Target, an electron transfer DM13 family protein from unclassified Synechococcus: MDGVWVTPMLQRTSLAAAALGLSLIPLQACAQPIQRSGRFLAAEHPAAGEVRLEQRNGNATLVFSQDFRTTDQAPDLFVVVSPMAMPLENSPAPAYPLTPGTFRVVAPLKATSGSQRYGLPADLKTSEQRSVLIWCRQYNATMSWAQLE
Binder at the start, a minibinder of 93 residues: SEEEALERAKELLEDMKELLEVAKEAKEEKNLKAAKKLKEHLRLAENAIRNLASSVPDNEEMKEYLKTAKELVKEVEKIVKELEEEVEEEEEQ

Structure prediction before any mutation:
């Protein structure tokens, strides 16, 4: 009985202290905050999925969720960002047109569904952007949008 | 400006007329998927003209453009409906 007490205490103290110290430090150093996100809402067409804004080392990326979907019936779709939290509140249905100079084009939409990533232009003030829109350039019509909260 | 809105609406209307002719070709080819996509393009163009018209509500030329756009959408809707019926009849045989 006494030999078991002495042996476990000495080995437990030495091994436990070293293991616990190492595992805690790496986890805290790897934490990456998600800045802002939102669910896609309908404008002219139904939508599904979410977008989040990720920042790493001064680079900003919009990340669409796996369940992202927008219409596949419209031509010339673009991902755009706006400094307005409610960019469509004064835009008339059904087209929800955007006013020139009030938004920034990020890129052509890569696909109408599924997970996607979009790097934001380096000269864009990312902290000022409040919404993401799926915009038809040819007809100046907004298909769907999300607020970045 | 009013002149810019009229010029844009005229361009959209000409695009709609071209899209309608492509929709007639899609019907002859029995391509329902293409015809439905062309119908949506015409509806998007009509909605763009409607928004332009709201910015110049007293302009009679714009009112005529919007009236013509609505008629073109009705024509493509008829094309798609007729093609849907043709496809259904072939599936029954």
């Amino acid at each position: 009985m006494d030999g078991v007490w002495v042996t476990p205490m000495l080995q437990r103290t030495s091994l436990a202290a070293a293991a616990l110290g190492l595992s805690l430090i790496p986890l805290q150093a790897c934490a990456q905050p998600i800045q802002r996100s939102g669910r896609f809402l309908a404008a002219e067409h139904p939508a599904a999925g979410e977008v989040r804004l990720e920042q790493r080392n001064g680079n900003a990326t919009l990340v669409f969720s796996q369940d992202f979907r927008t219409t596949d019936q419209a031509p010339d779709l673009f991902v755009v960002v706006s400094p307005m939290a409610m960019p469509l509140e004064n835009s008339p249905a059904p087209a929800y047109p955007l006013t020139p100079g009030t938004f920034r084009v990020v890129a052509p939409l890569k696909a109408t569904s599924g997970s996607q990533r979009y790097g934001l232009p380096a000269d864009l003030k990312t902290s000022e952007q409040r919404s993401v829109l799926i915009w038809c350039r040819q007809y100046n019509a907004t298909m769907s949008w999300a607020q970045l909260e | 400006s009013e002149e810019e809105a009229l010029e844009r609406a005229k361009e959209l209307l000409e695009d709609m007329k071209e899209l309608l002719e492509v929709a007639k070709e899609a019907k002859e080819e029995k391509n329902l998927k293409a015809a439905k996509k062309l119908k949506e393009h015409l509806r998007l163009a009509e909605n763009a003209i409607r928004n332009l018209a709201s910015s110049v509500p007293d302009n009679e030329e714009m009112k005529e453009y919007l009236k013509t756009a609505k008629e073109l959408v009705k024509e493509v809707e008829k094309i798609v409906k007729e093609l849907e019926e043709e496809v259904e009849e072939e599936e029954e045989q």

The site is a patch of loops and strand on the target. E44 and H45 lie in one loop, Q73, A74 and P75 in a second, and P94 in a third; Q138 and Y139 sit in a loop beside the strand residue N140. The binder lays two helices here. From helix 1, R8 hydrogen-bonds to the backbone of the target's Q138, and L12 rests on Y139. From helix 2, L44 and A45 also meet Y139, with L44 reaching A74 as well. H41 covers P75, and N47 hydrogen-bonds to the target's E44 while touching P94. The binder's E40 touches Q73 and hydrogen-bonds to H45, but sits close to the target's E44, a like charge.

Every structure and outcome below is computed; no experiment has tested any of them. "The parent sequence" means the best design so far, and each trial starts from it.

## Trial 1: R8F

This change swaps a charged side chain on helix 1 for an aromatic one. Variant R8F is predicted to behave as a much improved binder, and it becomes the parent sequence. The arginine's hydrogen bond to the backbone of Q138 goes, and F8 packs against the target's Y139 and N140 instead. On helix 2, L44 now touches the target's E44 and A48 touches Y139. A likely reason is that an uncharged ring suits the tyrosine surface better than arginine does.

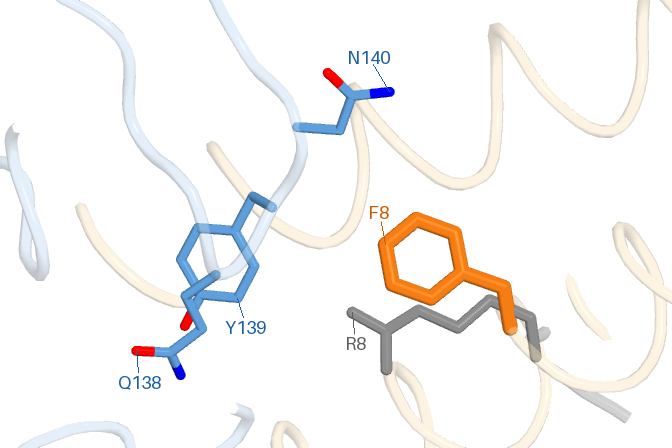
R8F beside the target's Q138, Y139 and N140, with the old side chain in gray, the new one in orange and the target in blue. These views use one predicted model apiece and draw its polar contacts as dashes; a bond that most other predictions lack is treated as absent in the text.

## Trial 2: N47L

Here a polar residue on helix 2 becomes a greasy one. Predicted outcome of N47L: it destabilizes the complex with the target, so the parent sequence keeps N47. The asparagine's hydrogen bond to E44 is lost, while L47 covers P94 and A95. The whole pose shifts: F8 leaves Y139 and N140, and L44 leaves the target's E44. New hydrogen bonds from E40 to H45 and from H41 to Y139 do not rescue the prediction. The loss of F8's contacts may be the main cost.

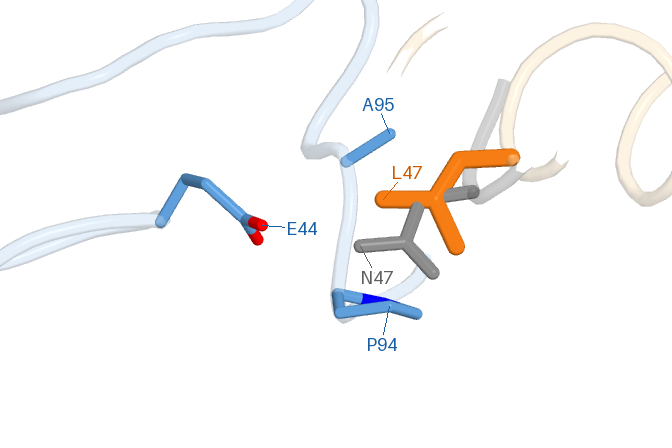
N47L near the target's E44, P94 and A95.

## Trial 3: A35Y

Position 35 is on helix 2, with no steady contact to the target. A35Y in the binder: predicted to strengthen binding to the target by a large margin, and carried forward into the parent sequence. Y35 makes no steady contact either. Elsewhere, E4 reaches P100, and F8 and D15 reach Q138, while L44 gives up the target's E44, A74 and M143. These mixed shifts do not explain so large a gain; the tyrosine may act within the binder itself, but the contacts cannot show that.

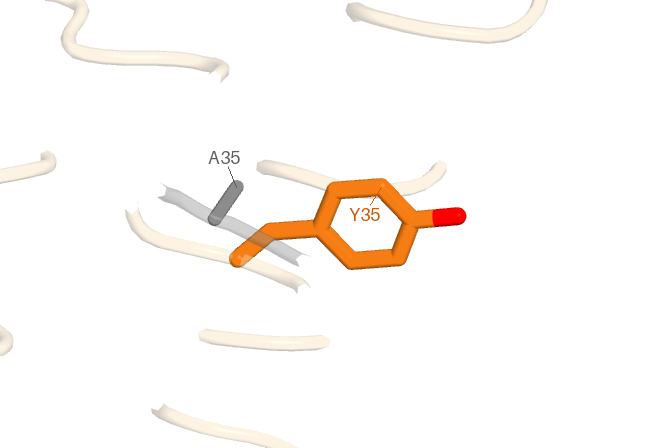
A35Y on helix 2, with no target residue close enough to be drawn.

## Trial 4: K36G

This change removes a whole side chain from helix 2, at the edge of the interface. The K36G variant is predicted to bind the target about as well as the parent sequence, which stays as it is. K36 only grazes Q73, and so does G36. The neighboring K37 now packs on Q73 and hydrogen-bonds to it through its own backbone. Glycine usually loosens a helix, yet no penalty appears here, perhaps because so little contact was at stake.

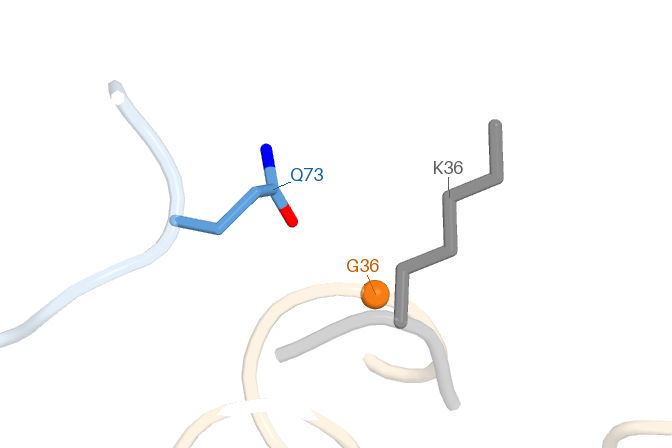
K36G beside the target's Q73.

## Trial 5: E4M

E4 sits on helix 1 against the target's P100. Put simply, E4M is expected to let this binder hold the target just as before, and the parent sequence keeps E4. M4 rests on the same proline. Proline offers no charge for a glutamate to pair with, which may be why trading an acid for a nonpolar side chain matters so little.

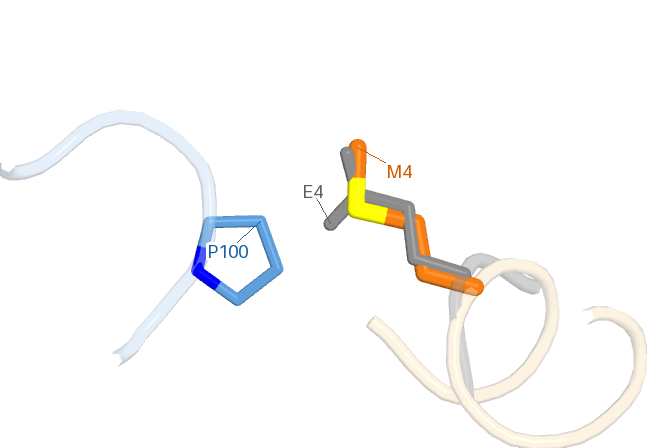
E4M against the target's P100.

## Trial 6: K36R

Position 36 is tried again, this time with its positive charge kept. Variant K36R is predicted to behave as a binder equivalent to the parent sequence, which is retained. Arginine grazes Q73 much as lysine did, and no other contact changes. With glycine also tolerated here, neither the charge nor the length of this side chain seems to count for much.

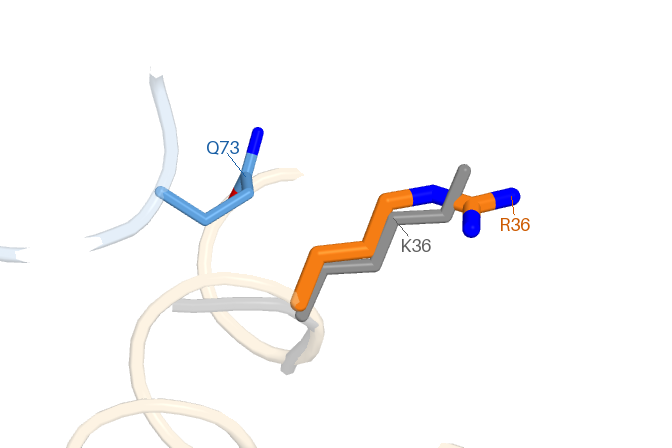
K36R beside the target's Q73.

## Trial 7: E40W

A large aromatic replaces an acid in the middle of helix 2. Predicted outcome of E40W: it leaves binding to the target essentially unchanged, and the parent sequence keeps E40. The glutamate hydrogen-bonds to H45 and touches Q73 and A74. W40 loses that bond but spreads over H45, T71, Q73 and A74. Nearby, R43 trades its hydrogen bond to H45 for one to the backbone of the target's E44. The broader contact may simply offset the lost polar one.

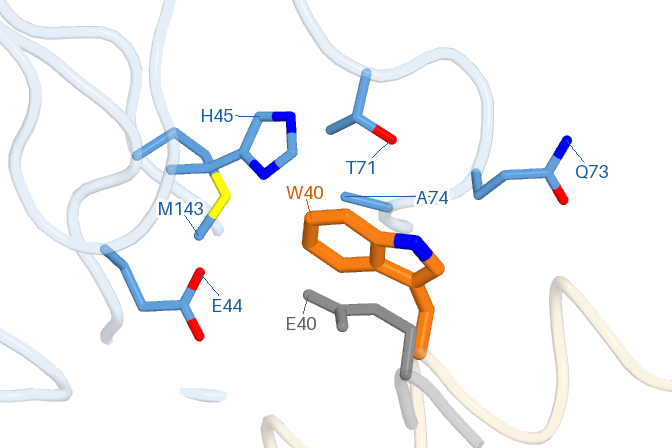
E40W among the target's E44, H45, T71, Q73, A74 and M143.

## Trial 8: L12R

L12 faces Y139 from helix 1, and the change puts a positive charge there. L12R in the binder: predicted to weaken binding to the target severely, so L12 stays in the parent sequence. R12 still touches Y139, but F8 loses Q138 and N140, and E4 loses P100. L44 gains A74 and M143, and A48 gains Y139, without making up the difference. A charged side chain is probably a poor replacement for a greasy one in this packed spot.

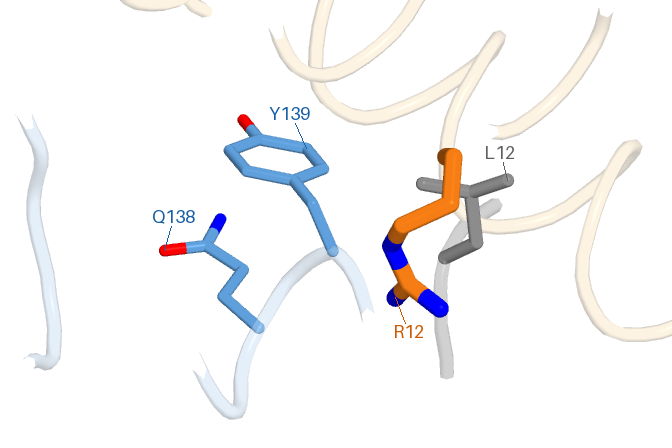
L12R beside the target's Q138 and Y139.

## Trial 9: N47Q

This change lengthens the side chain at position 47 but keeps it polar. The N47Q variant is predicted to bind the target about as well as the parent sequence, which keeps N47. In the current parent, N47 touches only P94. Q47 adds contact with A95 and a hydrogen bond to E44. The extra reach brings no visible gain, and the contacts do not say why.

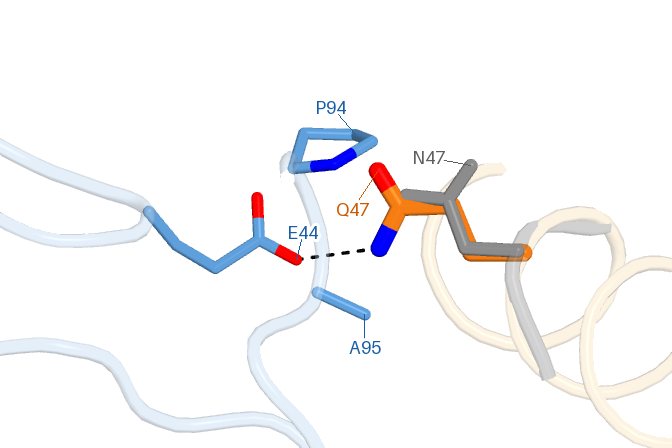
N47Q near the target's E44, P94 and A95.

## Trial 10: H41Y

H41 sits on helix 2 between P75 and Y139, touching both and hydrogen-bonding to Y139. Put simply, H41Y is expected to make this binder hold the target far less tightly, and the parent sequence keeps H41. Y41 stays on P75 and adds A74, but loses Y139 altogether. M16 leaves Y139 too, and E40 again sits close to the target's E44, a like charge. The larger ring probably fits less well beside Y139 than histidine does.

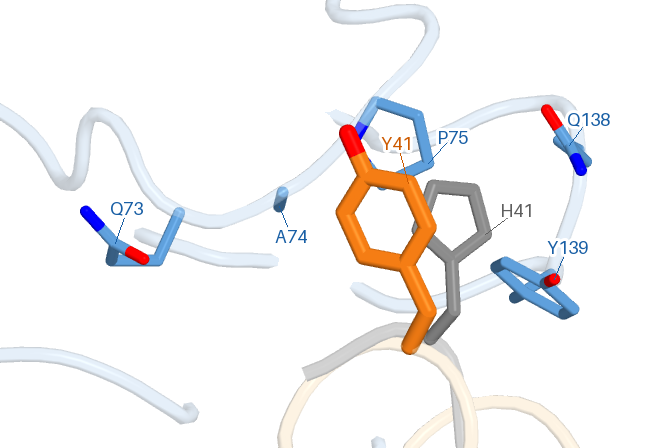
H41Y among the target's Q73, A74, P75, Q138 and Y139.

## Trial 11: L12M and A45L

Two changes come together, one on each helix, both at residues that pack on Y139. The variant L12M with A45L is predicted to behave as a badly compromised binder, and the parent sequence keeps L12 and A45. The model finds no placement it can trust, so there are no new contacts to read. Both replacements are nonpolar, so polarity is not the obvious problem; the larger residue at 45 may crowd the tyrosine. The pair cannot show which change does the harm.

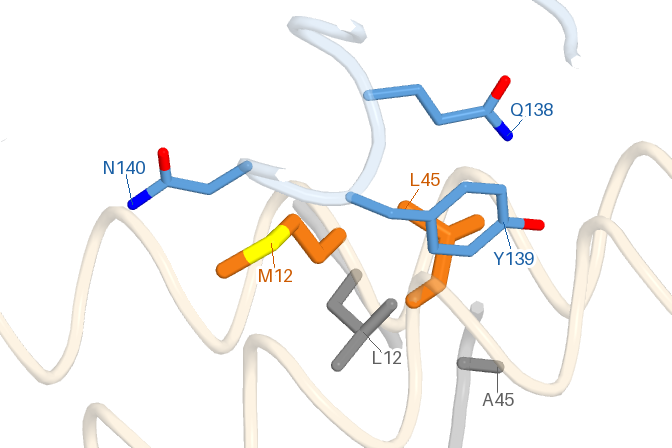
L12M and A45L laid onto the earlier design's pose, near the target's Q138, Y139 and N140.

## Trial 12: F8Y

F8 packs on Q138, Y139 and N140, and this change adds a hydroxyl to its ring. Predicted outcome of F8Y: it destabilizes the complex with the target, so F8 remains in the parent sequence. Y8 gains hydrogen bonds to the backbone of Q138, Y139 and N140, but no longer packs on N140, and E4 loses P100. The added polarity may cost more than the new bonds return.

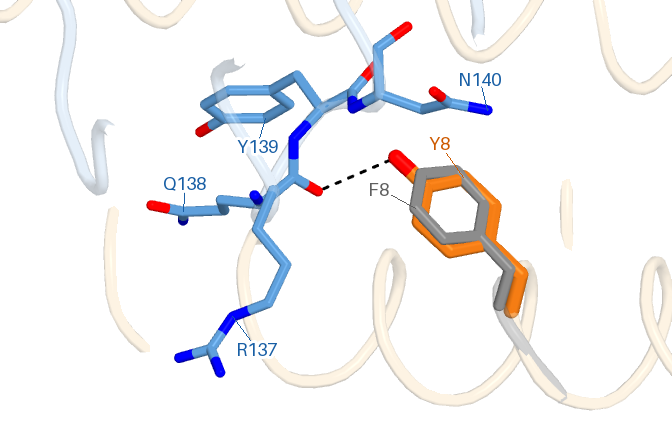
F8Y among the target's R137, Q138, Y139 and N140.

## Trial 13: F8W and K37E

A bigger aromatic goes in at position 8, and a lysine on helix 2 that grazes D72 and Q73 becomes an acid. F8W with K37E in the binder: predicted to weaken binding to the target severely, leaving the parent sequence unchanged. W8 moves to P100, W135 and N140, leaving Q138 and Y139. E37 grazes only Q73. The tryptophan may be too large for the place phenylalanine fills, but the two changes came together, so the blame cannot be divided.

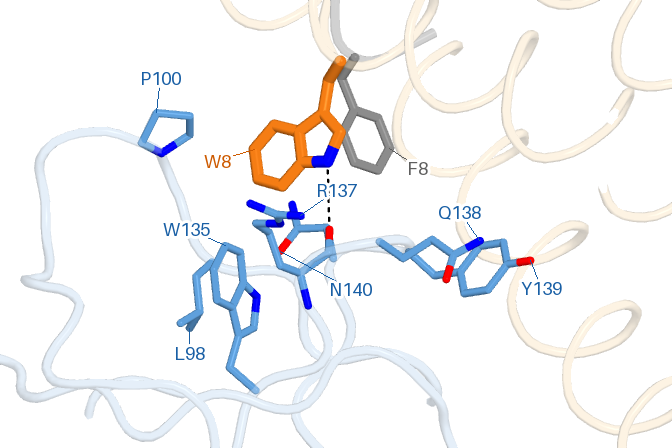
F8W among the target's L98, P100, W135, R137, Q138, Y139 and N140.

## Trial 14: E40D and N47L

Helix 2 takes a shorter acid at 40 and, once more, leucine at 47. The variant E40D with N47L is predicted to bind the target more avidly than the parent sequence, and it becomes the new parent. D40 gives up H45 and A74 and keeps Q73. L47 covers the target's E44, P94 and A95, where N47 touched only P94. R43 switches its hydrogen bond from H45 to the backbone of Q73, L44 regains A74, and A48 meets Y139. The greasy cover over P94 and A95 may help, though N47L alone did worse in an earlier parent. Neither change can claim the gain.

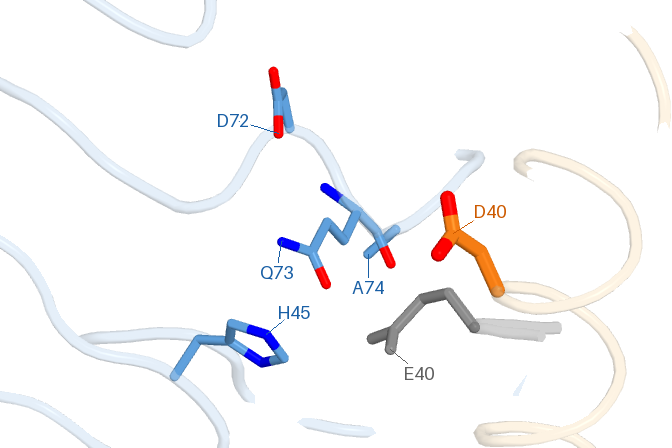
E40D near the target's H45, D72, Q73 and A74.

## Trial 15: A48Q

A48 is a small residue on helix 2 that packs on Y139; the change makes it longer and polar. Put simply, A48Q is expected to make this binder hold the target far less tightly, and A48 stays in the parent sequence. No trustworthy placement emerges, so the new contacts are unknown. A long polar side chain probably has too little room against the tyrosine.

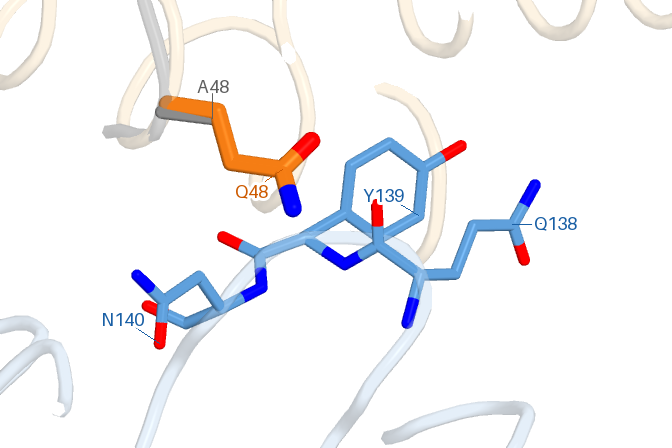
A48Q laid onto the earlier design's pose, near the target's Q138, Y139 and N140.

## Trial 16: D40M

Position 40 now trades its acid for a longer, nonpolar side chain. Variant D40M is predicted to behave as a binder equivalent to the parent sequence, which keeps D40. M40 touches Q73 and A74, where D40 touched Q73 alone. K37 gains Q73, but R43 loses its hydrogen bond to that residue's backbone and L44 loses A74. These gains and losses may roughly cancel.

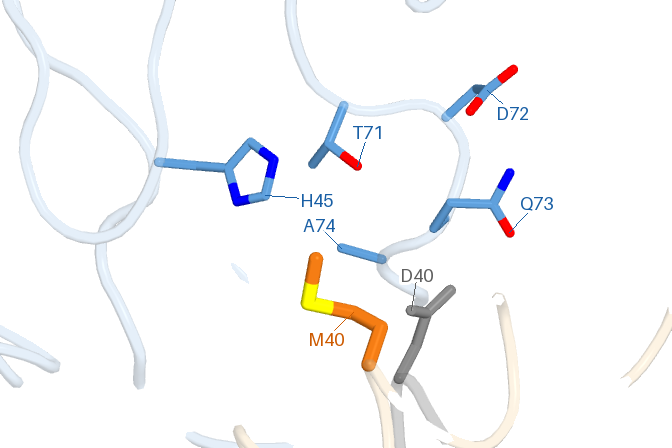
D40M among the target's H45, T71, D72, Q73 and A74.

## Trial 17: R43N and A45M

R43 forms a salt bridge with the target's E44 and hydrogen-bonds to the backbone of Q73; A45 packs on Y139. Both change at once. Predicted outcome of R43N with A45M: it strongly destabilizes the complex with the target, so the parent sequence stands. Again the model gives no reliable placement. Asparagine is uncharged and cannot keep the salt bridge, which may account for part of the loss, but the larger residue at 45 could matter as much.

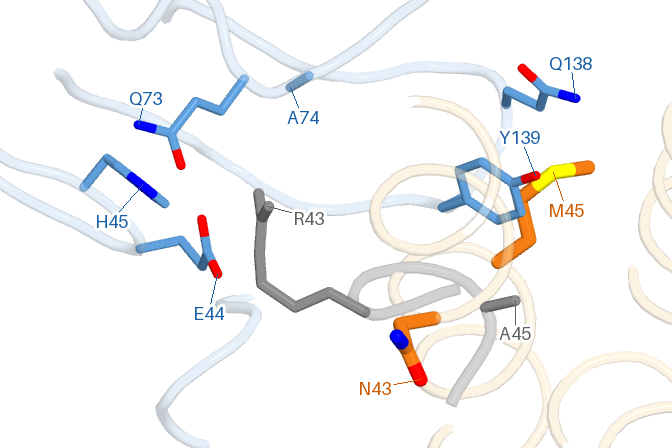
R43N and A45M laid onto the earlier design's pose, near the target's E44, H45, Q73, A74, Q138 and Y139.

## After the last trial

The best design is the parent sequence set in trial 14. It carries R8F, A35Y, E40D and N47L, and is predicted to bind far better than the starting binder.

Final binder: SEEEALEFAKELLEDMKELLEVAKEAKEEKNLKAYKKLKDHLRLAELAIRNLASSVPDNEEMKEYLKTAKELVKEVEKIVKELEEEVEEEEEQ

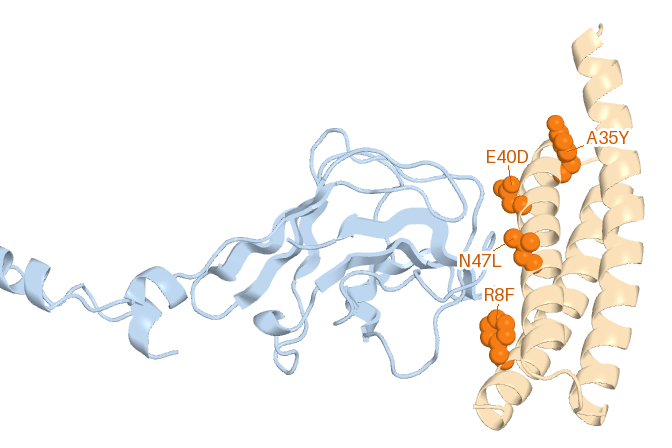
The whole final complex, with the target in pale blue, the binder in pale orange and the side chains that differ from the start as orange spheres.

## What this target wants from a binder

The predictions favor a binder built around the target's Y139. Position 8 wants phenylalanine: arginine and tyrosine both do worse, and tryptophan fails in a pair. Position 12 wants leucine, and a positive charge there is costly. Position 48 wants a small residue such as alanine. Alanine at 45 looks worth keeping, though its larger replacements were tried only alongside other changes. Histidine suits 41, where it reaches both P75 and Y139; tyrosine does not.

Around this core, arginine at 43 answers the target's acidic E44, though its value was never tested alone. Leucine at 47 covers P94 and A95, but its benefit appears only together with E40D. Positions 4, 36 and 40 tolerate quite different side chains, so they are good places to adjust other properties. Tyrosine at 35 helps greatly for reasons the contacts do not reveal.

What to avoid is charge or excess bulk against Y139, and counting hydrogen bonds as if each were a gain: F8Y adds several and is still predicted to bind less well.